Redesigning a minibinder for a bacterial PUA domain protein

The starting design is a 93-residue minibinder that rests a strand, the loop after it and a helix against its target, a bacterial PUA domain-containing protein.

Target sequence: MDHARPRRLLWLAYASRVKGCLKLDAGAVRALTNRKASLLAAGVTDVRGHFVAGDPVEVEGPEGDIVARGLVNYSSDELPSMLGKNSADLGVEMGEGFDRAVVHRDMLVLMNHPGV

Starting binder: HIESIRREDGVLIVKISDDIIVYVEPEHDDVVSLIIEWKGKRYLAPFFRRPGKTKWLLGDPANLDEDVPLSDSDDEFISNLAVEVMKEYLRLQ

A model of the two together, with the target as the first chain:
Amino acid sequence: MDHARPRRLLWLAYASRVKGCLKLDAGAVRALTNRKASLLAAGVTDVRGHFVAGDPVEVEGPEGDIVARGLVNYSSDELPSMLGKNSADLGVEMGEGFDRAVVHRDMLVLMNHPGV
Amino acid sequence: HIESIRREDGVLIVKISDDIIVYVEPEHDDVVSLIIEWKGKRYLAPFFRRPGKTKWLLGDPANLDEDVPLSDSDDEFISNLAVEVMKEYLRLQ
């Protein structure tokens, strides 16, 4: 019986099917992998799939490698108009609620190690 | 280095030593969670498979008992152990 998984990682166990994919520039990949930062809209270069806030997405680097999986804070309808903009500009241009991370660091699972 | 393997209620229990036990818990067709007991603490090493693929991706391990990042040495140890146990799990399927 599994009683021991941390709450922040348990959501990935329930979300076995990803609903989309976010493509990042190289700088954003480094921010995620080296600094364990939240994923911000400024680093996202493309959005694929059909999803709503709370859905699982894959996160891929510029060459198509999967670098993370996480729960997205915005829908596939909202994200295209946000791409490339920093949090301050998003708050000013689109209002409060649009300056959050696209995926919060606590809802992001990185894949820095070889798989099988 | 695996001492023994047994199954209990769909969970594979892999004993490495008296101090290291790994529980392999298949969550879904594409998700397997490894719970690793080591040094009196518990760690999660999640494996994900993309739909339609055979390769399993390893998510970075996390400490289940404390909300702190793993040290680089602990991360490396847990990750390497997780890969070895996952390979054995897949061989037994």

On the binder's strand, Phe48 lies against target Arg69 and Met111. In the loop, Arg50 pairs with target Glu58, while Asp60 hydrogen-bonds to target Leu110 and Asn112. The helix meets the target's tail at His113 and Val116. All structures and effects here come from a structure prediction model, and real binding may differ.

Each trial makes one or more swaps in the baseline, the best design so far.

What happens with I35M, F48W and L90V together? Binder Ile35 has no steady target contact, Phe48 touches target Arg69 and Met111, and binder Leu90 grazes target Val116.

Prediction: The design ranks far worse, and the model cannot place it with confidence. Tryptophan may be too bulky for position 48, but the other swaps could also be responsible.

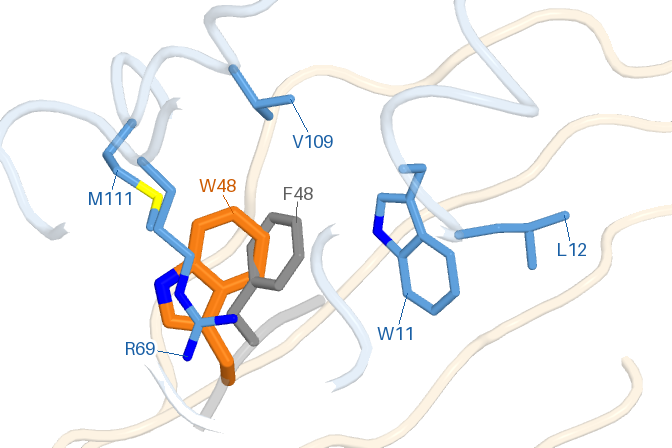
F48W, with the old side chain in gray, the new one in orange and target residues, including Arg69 and Met111, in blue. In every panel, a dashed line is a polar contact in that particular model; some don't hold up in repeat predictions, and the text doesn't count them.

How does the combination of D9M, R50W and L64K fare? Binder Asp9 makes no lasting contact, Arg50 has its salt bridge to target Glu58 and leans on Ile66, and binder Leu64 touches target Pro6.

Prediction: The modelled interaction gets much weaker. No reliable pose emerges, so the contacts cannot tell us which swap matters.

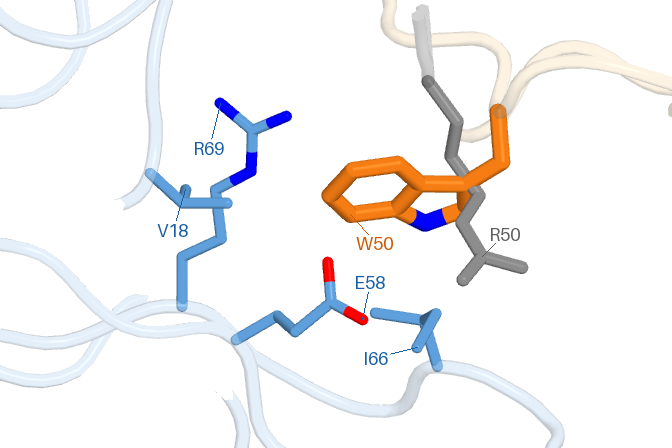
R50W beside target Val18, Glu58, Ile66 and Arg69.

What does E27Q do? Binder Glu27 sits on a strand and only brushes target Ala13.

Prediction: It ranks better, and E27Q joins the baseline. Gln27 settles against target Ala13. Glutamine is about the size of glutamate but uncharged, which probably makes it easier to bring against a nonpolar surface.

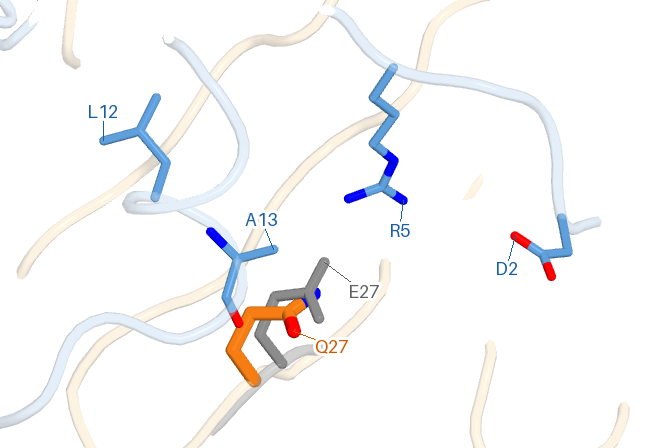
E27Q near target Leu12 and Ala13.

What about F48Q? In this baseline, binder Phe48 nestles among target Leu12, Arg69 and Met111.

Prediction: The swap is predicted to diminish binding sharply. Gln48 hydrogen-bonds to target Arg69 and still touches Met111, but the pose shifts. Binder Leu57 leaves target Met111, and binder Asp60 loses its hydrogen bonds to target Asn112. A polar amide seems a poor substitute for a broad ring that helps hold the neighboring contacts in place.

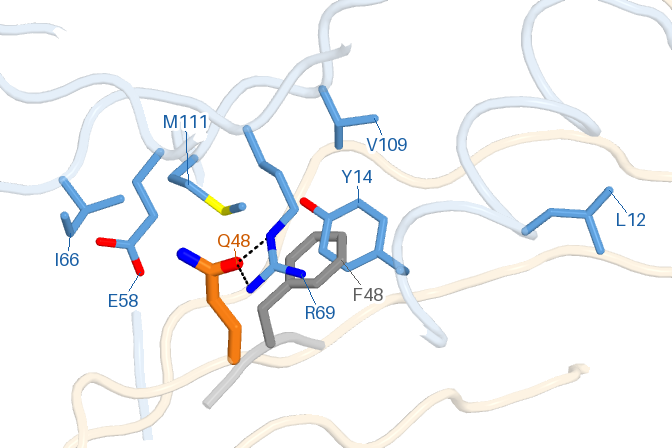
F48Q among target Leu12, Arg69 and Met111.

Where do D29S, F48L and R50A lead? Binder Asp29 has no regular partner on the target. Phe48 contacts target Leu12, Arg69 and Met111, and binder Arg50 contacts target Glu58 and Ile66.

Prediction: This variant ranks far worse, with no dependable placement on the target. Losing the ring at position 48 is a plausible cause, given F48Q, though this trial does not isolate it.

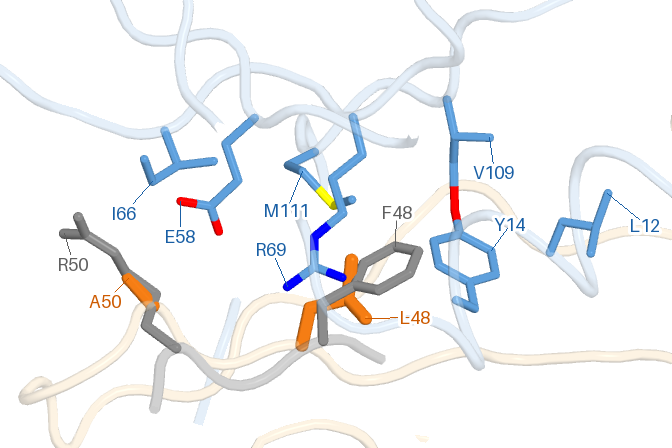
F48L and R50A with target Glu58, Ile66, Arg69 and Met111.

What comes of D30E, P46M and N63F? Binder Asp30 forms a salt bridge with target Arg17. On the binder's strand, Pro46 touches target Leu12, and in its loop, Asn63 skims target Pro6 and Leu9.

Prediction: The modelled interaction gets stronger, and all three swaps are carried forward. The binder shifts, with Met46 lying against target Trp11 and Tyr14. Glu30 keeps the salt bridge, and Phe63 just reaches target Arg7. Binder Val31, Leu44 and Ala62 gain contacts with target Ala15, Trp11 and Arg7, respectively. Methionine may suit both the strand and the target's aromatic helix face better than proline does, but the credit belongs to the set.

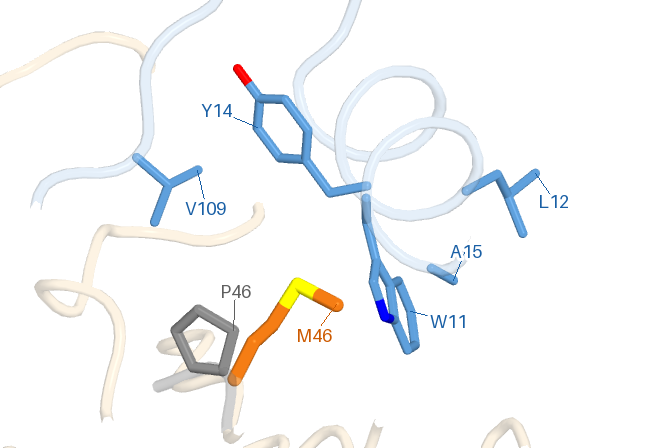
P46M beside target Trp11, Leu12, Tyr14 and Ala15.

How does V83Y play out? Val83, on the binder's helix, rests against the target's last residue, Val116.

Prediction: It ranks far worse. Tyr83 touches target His113, Pro114 and Val116 and hydrogen-bonds to the Pro114 backbone. However, binder Asp75 and Ser79 lose their packing against His113, and binder Met86 loses Val116. The large ring may pry the target's tail away from the rest of the helix, so one residue's extra contacts need not help the whole design.

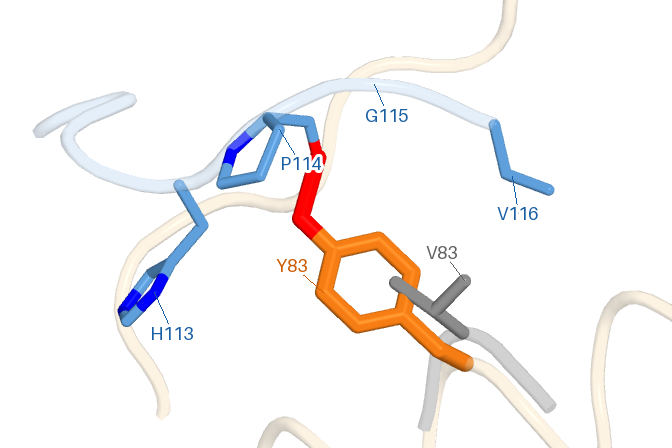
V83Y alongside target His113, Pro114, Gly115 and Val116.

What is the effect of R50S? Binder Arg50 still bridges to target Glu58 and lies against Ile66.

Prediction: The swap is predicted to boost binding, and it enters the baseline. Ser50 hydrogen-bonds to target Glu58, and neighboring binder Pro51 now meets target Val18. A short polar side chain may let the loop fit more snugly while still satisfying the glutamate, making the salt bridge dispensable.

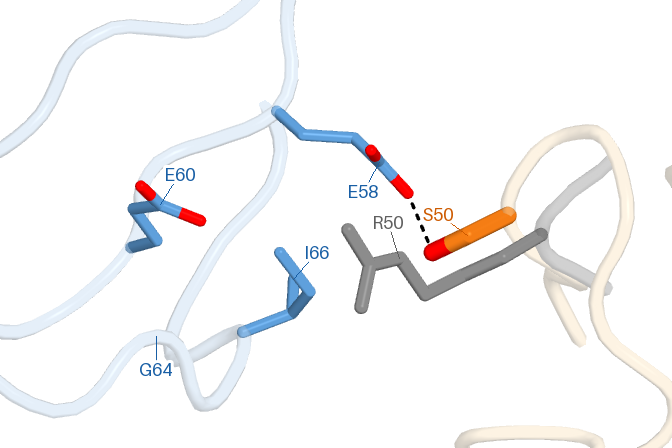
R50S near target Glu58 and Ile66.

What follows from H28D, F48L and D60P? Binder His28 hydrogen-bonds to the backbone of target Ala15 and touches Arg17. Binder Phe48 now sits against target Tyr14, Arg69 and Met111, while binder Asp60 bonds to target Leu110 and Asn112.

Prediction: The modelled interaction becomes far weaker, and the pose is uncertain. Any of the swaps could contribute, since two remove rings from the interface and proline lacks the backbone NH that position 60 may use to pair with target Leu110.

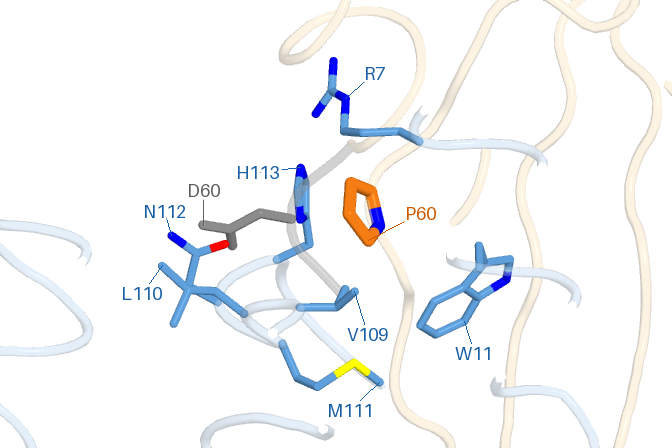
D60P with target Leu110, Met111 and Asn112.

What does E25V change? Glu25, on a binder strand, makes only glancing contact with target Trp11.

Prediction: The ranking is about level, and the baseline stays. Val25 has no steady target contact, although binder Ile35 now touches Trp11. Position 25 appears too peripheral to matter much.

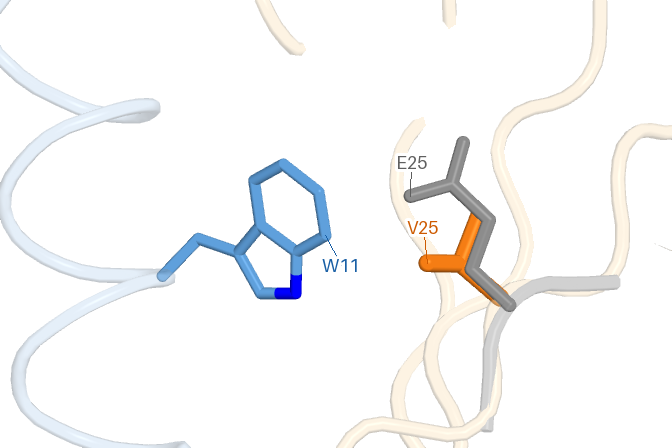
E25V and target Trp11.

How does D60F fare? Binder Asp60 makes a backbone-to-backbone hydrogen bond with target Leu110 and bonds to both the backbone and side chain of target Asn112.

Prediction: Binding is predicted to diminish greatly. Phe60 keeps the backbone bond and lies against target Leu110, Met111 and Asn112, but the hydrogen bonds to Asn112 vanish. Added packing apparently cannot replace what the carboxylate supplies.

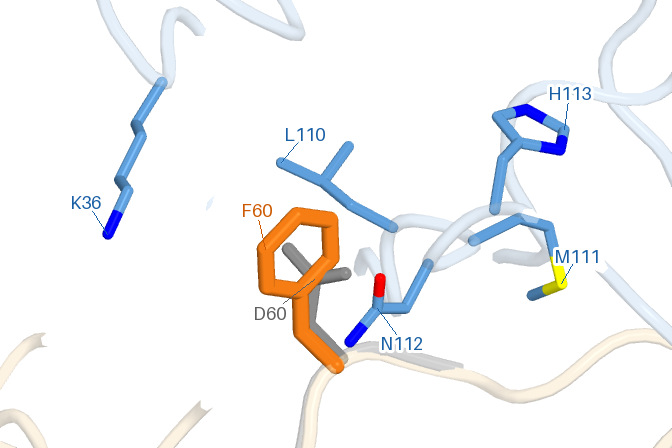
D60F beside target Leu110, Met111 and Asn112.

And what about D60L? This replaces the same binder aspartate, the partner of target Leu110 and Asn112, with a nonpolar side chain of similar shape.

Prediction: It also ranks far worse. Leu60 retains the backbone bond and touches target Arg35, but loses Asn112. Because leucine is smaller than phenylalanine, the missing hydrogen bonds are a likelier shared explanation than bulk.

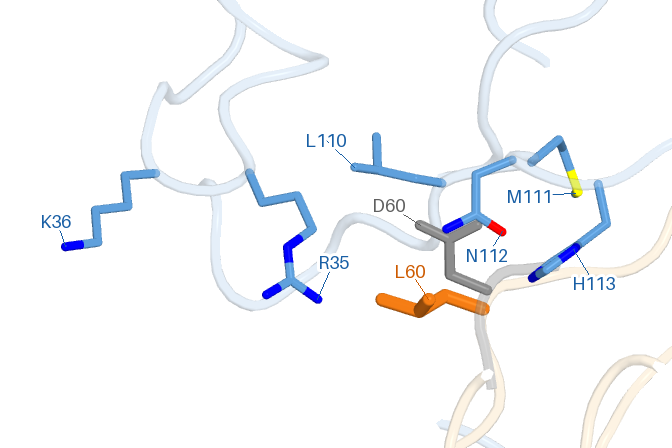
D60L near target Arg35, Leu110 and Asn112.

What happens with V83I? Binder Val83 touches target Val116, as do its helix neighbors Met86 and Lys87.

Prediction: The modelled interaction is essentially unchanged, and the swap is not kept. Ile83 holds on to Val116, while those neighbors lose it. The site seems to tolerate a slightly larger branched side chain much better than it does tyrosine.

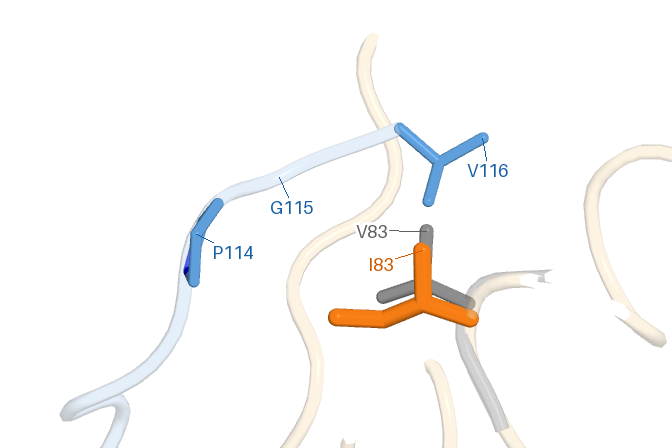
V83I with target Pro114, Gly115 and Val116.

Where do E30Y, S33L and D60M take the design? Binder Glu30 pairs with target Arg17, binder Ser33 hydrogen-bonds to target Trp11, and binder Asp60 engages target Leu110 and Asn112.

Prediction: The design ranks far worse. In a shifted pose, Tyr30 touches target Ser16 and Arg17, Leu33 meets target Ala13, and Met60 keeps target Leu110 but not Asn112. The salt bridges from binder positions 29 and 30 to Arg17 disappear. The earlier swaps at position 60 suggest that losing aspartate could be enough, though the other lost polar contacts may add to the cost.

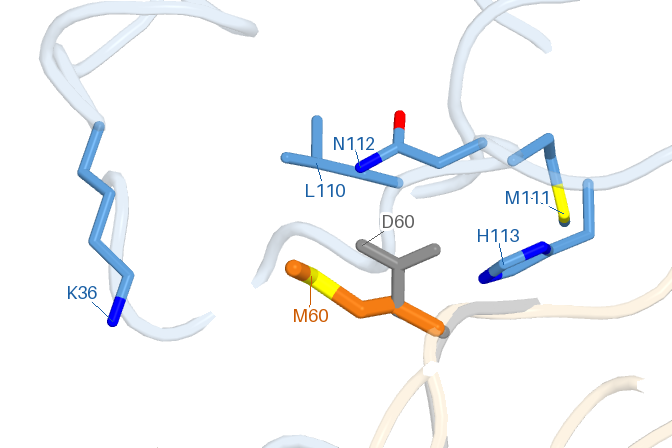
D60M beside target Leu110, Met111 and Asn112.

What does D65N do? Asp65 lies in a binder loop with no consistent target contact.

Prediction: Predicted binding holds roughly steady, so the baseline stands. Asn65 grazes target Arg7, and binder Ser33 loses its packing against target Trp11. The charge at this fringe position probably counts for little.

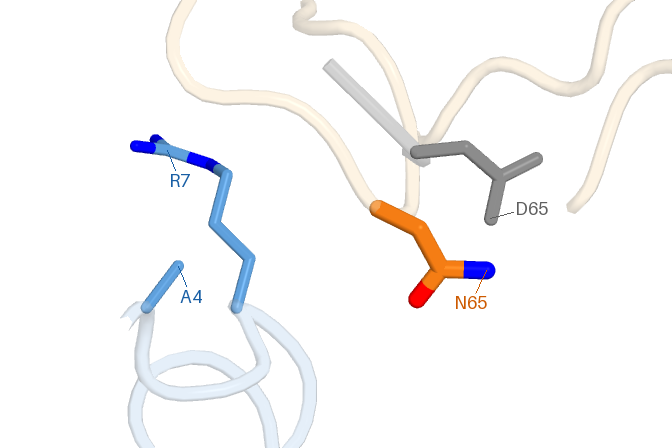
D65N near target Ala4 and Arg7.

How does Q27F turn out? In the current pose, binder Gln27 rests against target Ala15.

Prediction: It ranks about the same, and glutamine stays. Phe27 spreads across target Trp11, Leu12 and Ala15, and the contacts do not explain why this brings no gain. Together with E27Q, the result suggests that shedding the charge matters more here than adding surface.

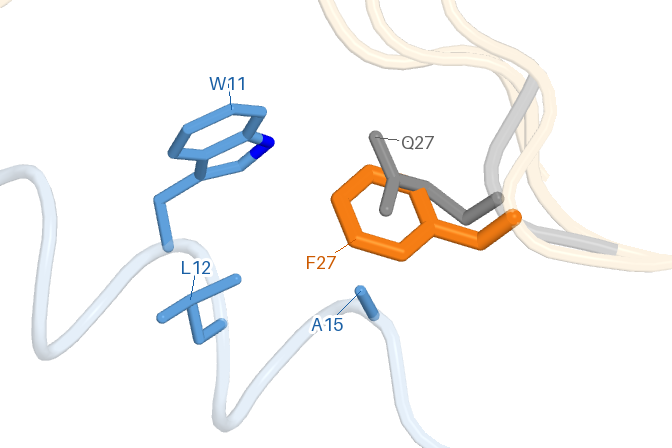
Q27F with target Trp11, Leu12 and Ala15.

What is the effect of D75E? Asp75, on the binder's helix, hydrogen-bonds to target His113.

Prediction: There is little change in the modelled interaction, and the baseline is retained. Glu75 keeps the bond and also presses against His113, but binder Ser79 loses its own hydrogen bond to that histidine. The gain and loss may cancel.

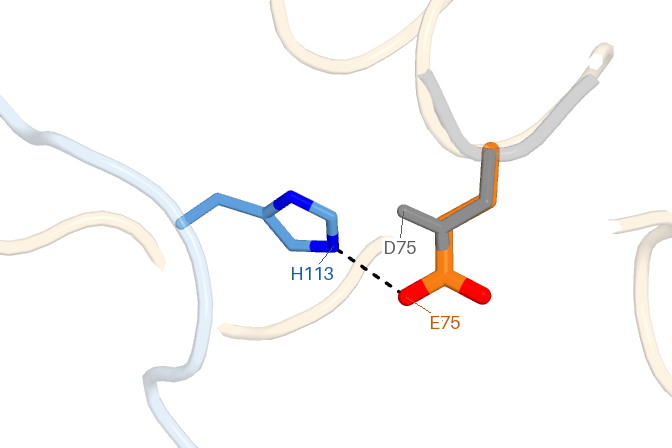
D75E beside target His113.

The best design overall carries E27Q, D30E, P46M, R50S and N63F. It ranks far better than the start, and its interface is predicted with confidence.

Final binder: HIESIRREDGVLIVKISDDIIVYVEPQHDEVVSLIIEWKGKRYLAMFFRSPGKTKWLLGDPAFLDEDVPLSDSDDEFISNLAVEVMKEYLRLQ

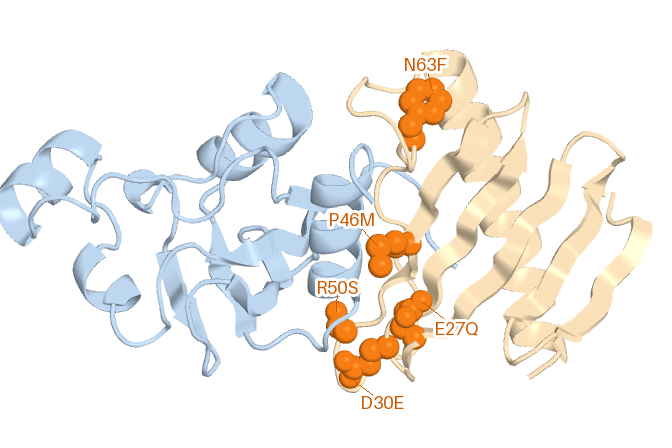
The whole final complex, with the target in pale blue, the binder in pale orange and the side chains that differ from the start as orange spheres.

So what does this target want from a binder? The predictions most clearly favor keeping binder Phe48 and Asp60. The phenylalanine supplies a ring against target Tyr14, Arg69 and Met111. The aspartate pairs its backbone with target Leu110 and hydrogen-bonds to Asn112. Every design that changes either one ranks far worse, although at position 48 only glutamine is tested alone.

Around those anchors, the predictions favor a small polar residue at binder position 50, facing target Glu58, and an uncharged one at position 27, next to the target's helix. They also favor Glu30, Met46 and Phe63 as a group, in a pose where binder Leu44 and Met46 cover target Trp11 and binder Asp29 and Glu30 pair with target Arg17. At the target's tail, His113 accepts either aspartate or glutamate at binder position 75, and Val116 suits a compact valine or isoleucine at position 83.

The swaps to avoid, by these predictions, are those that trade the ring at binder position 48 for a polar group, put a nonpolar side chain at 60, or crowd the target's tail with a large aromatic at 83. Each can make new contacts of its own while costing the design others that appear to matter more.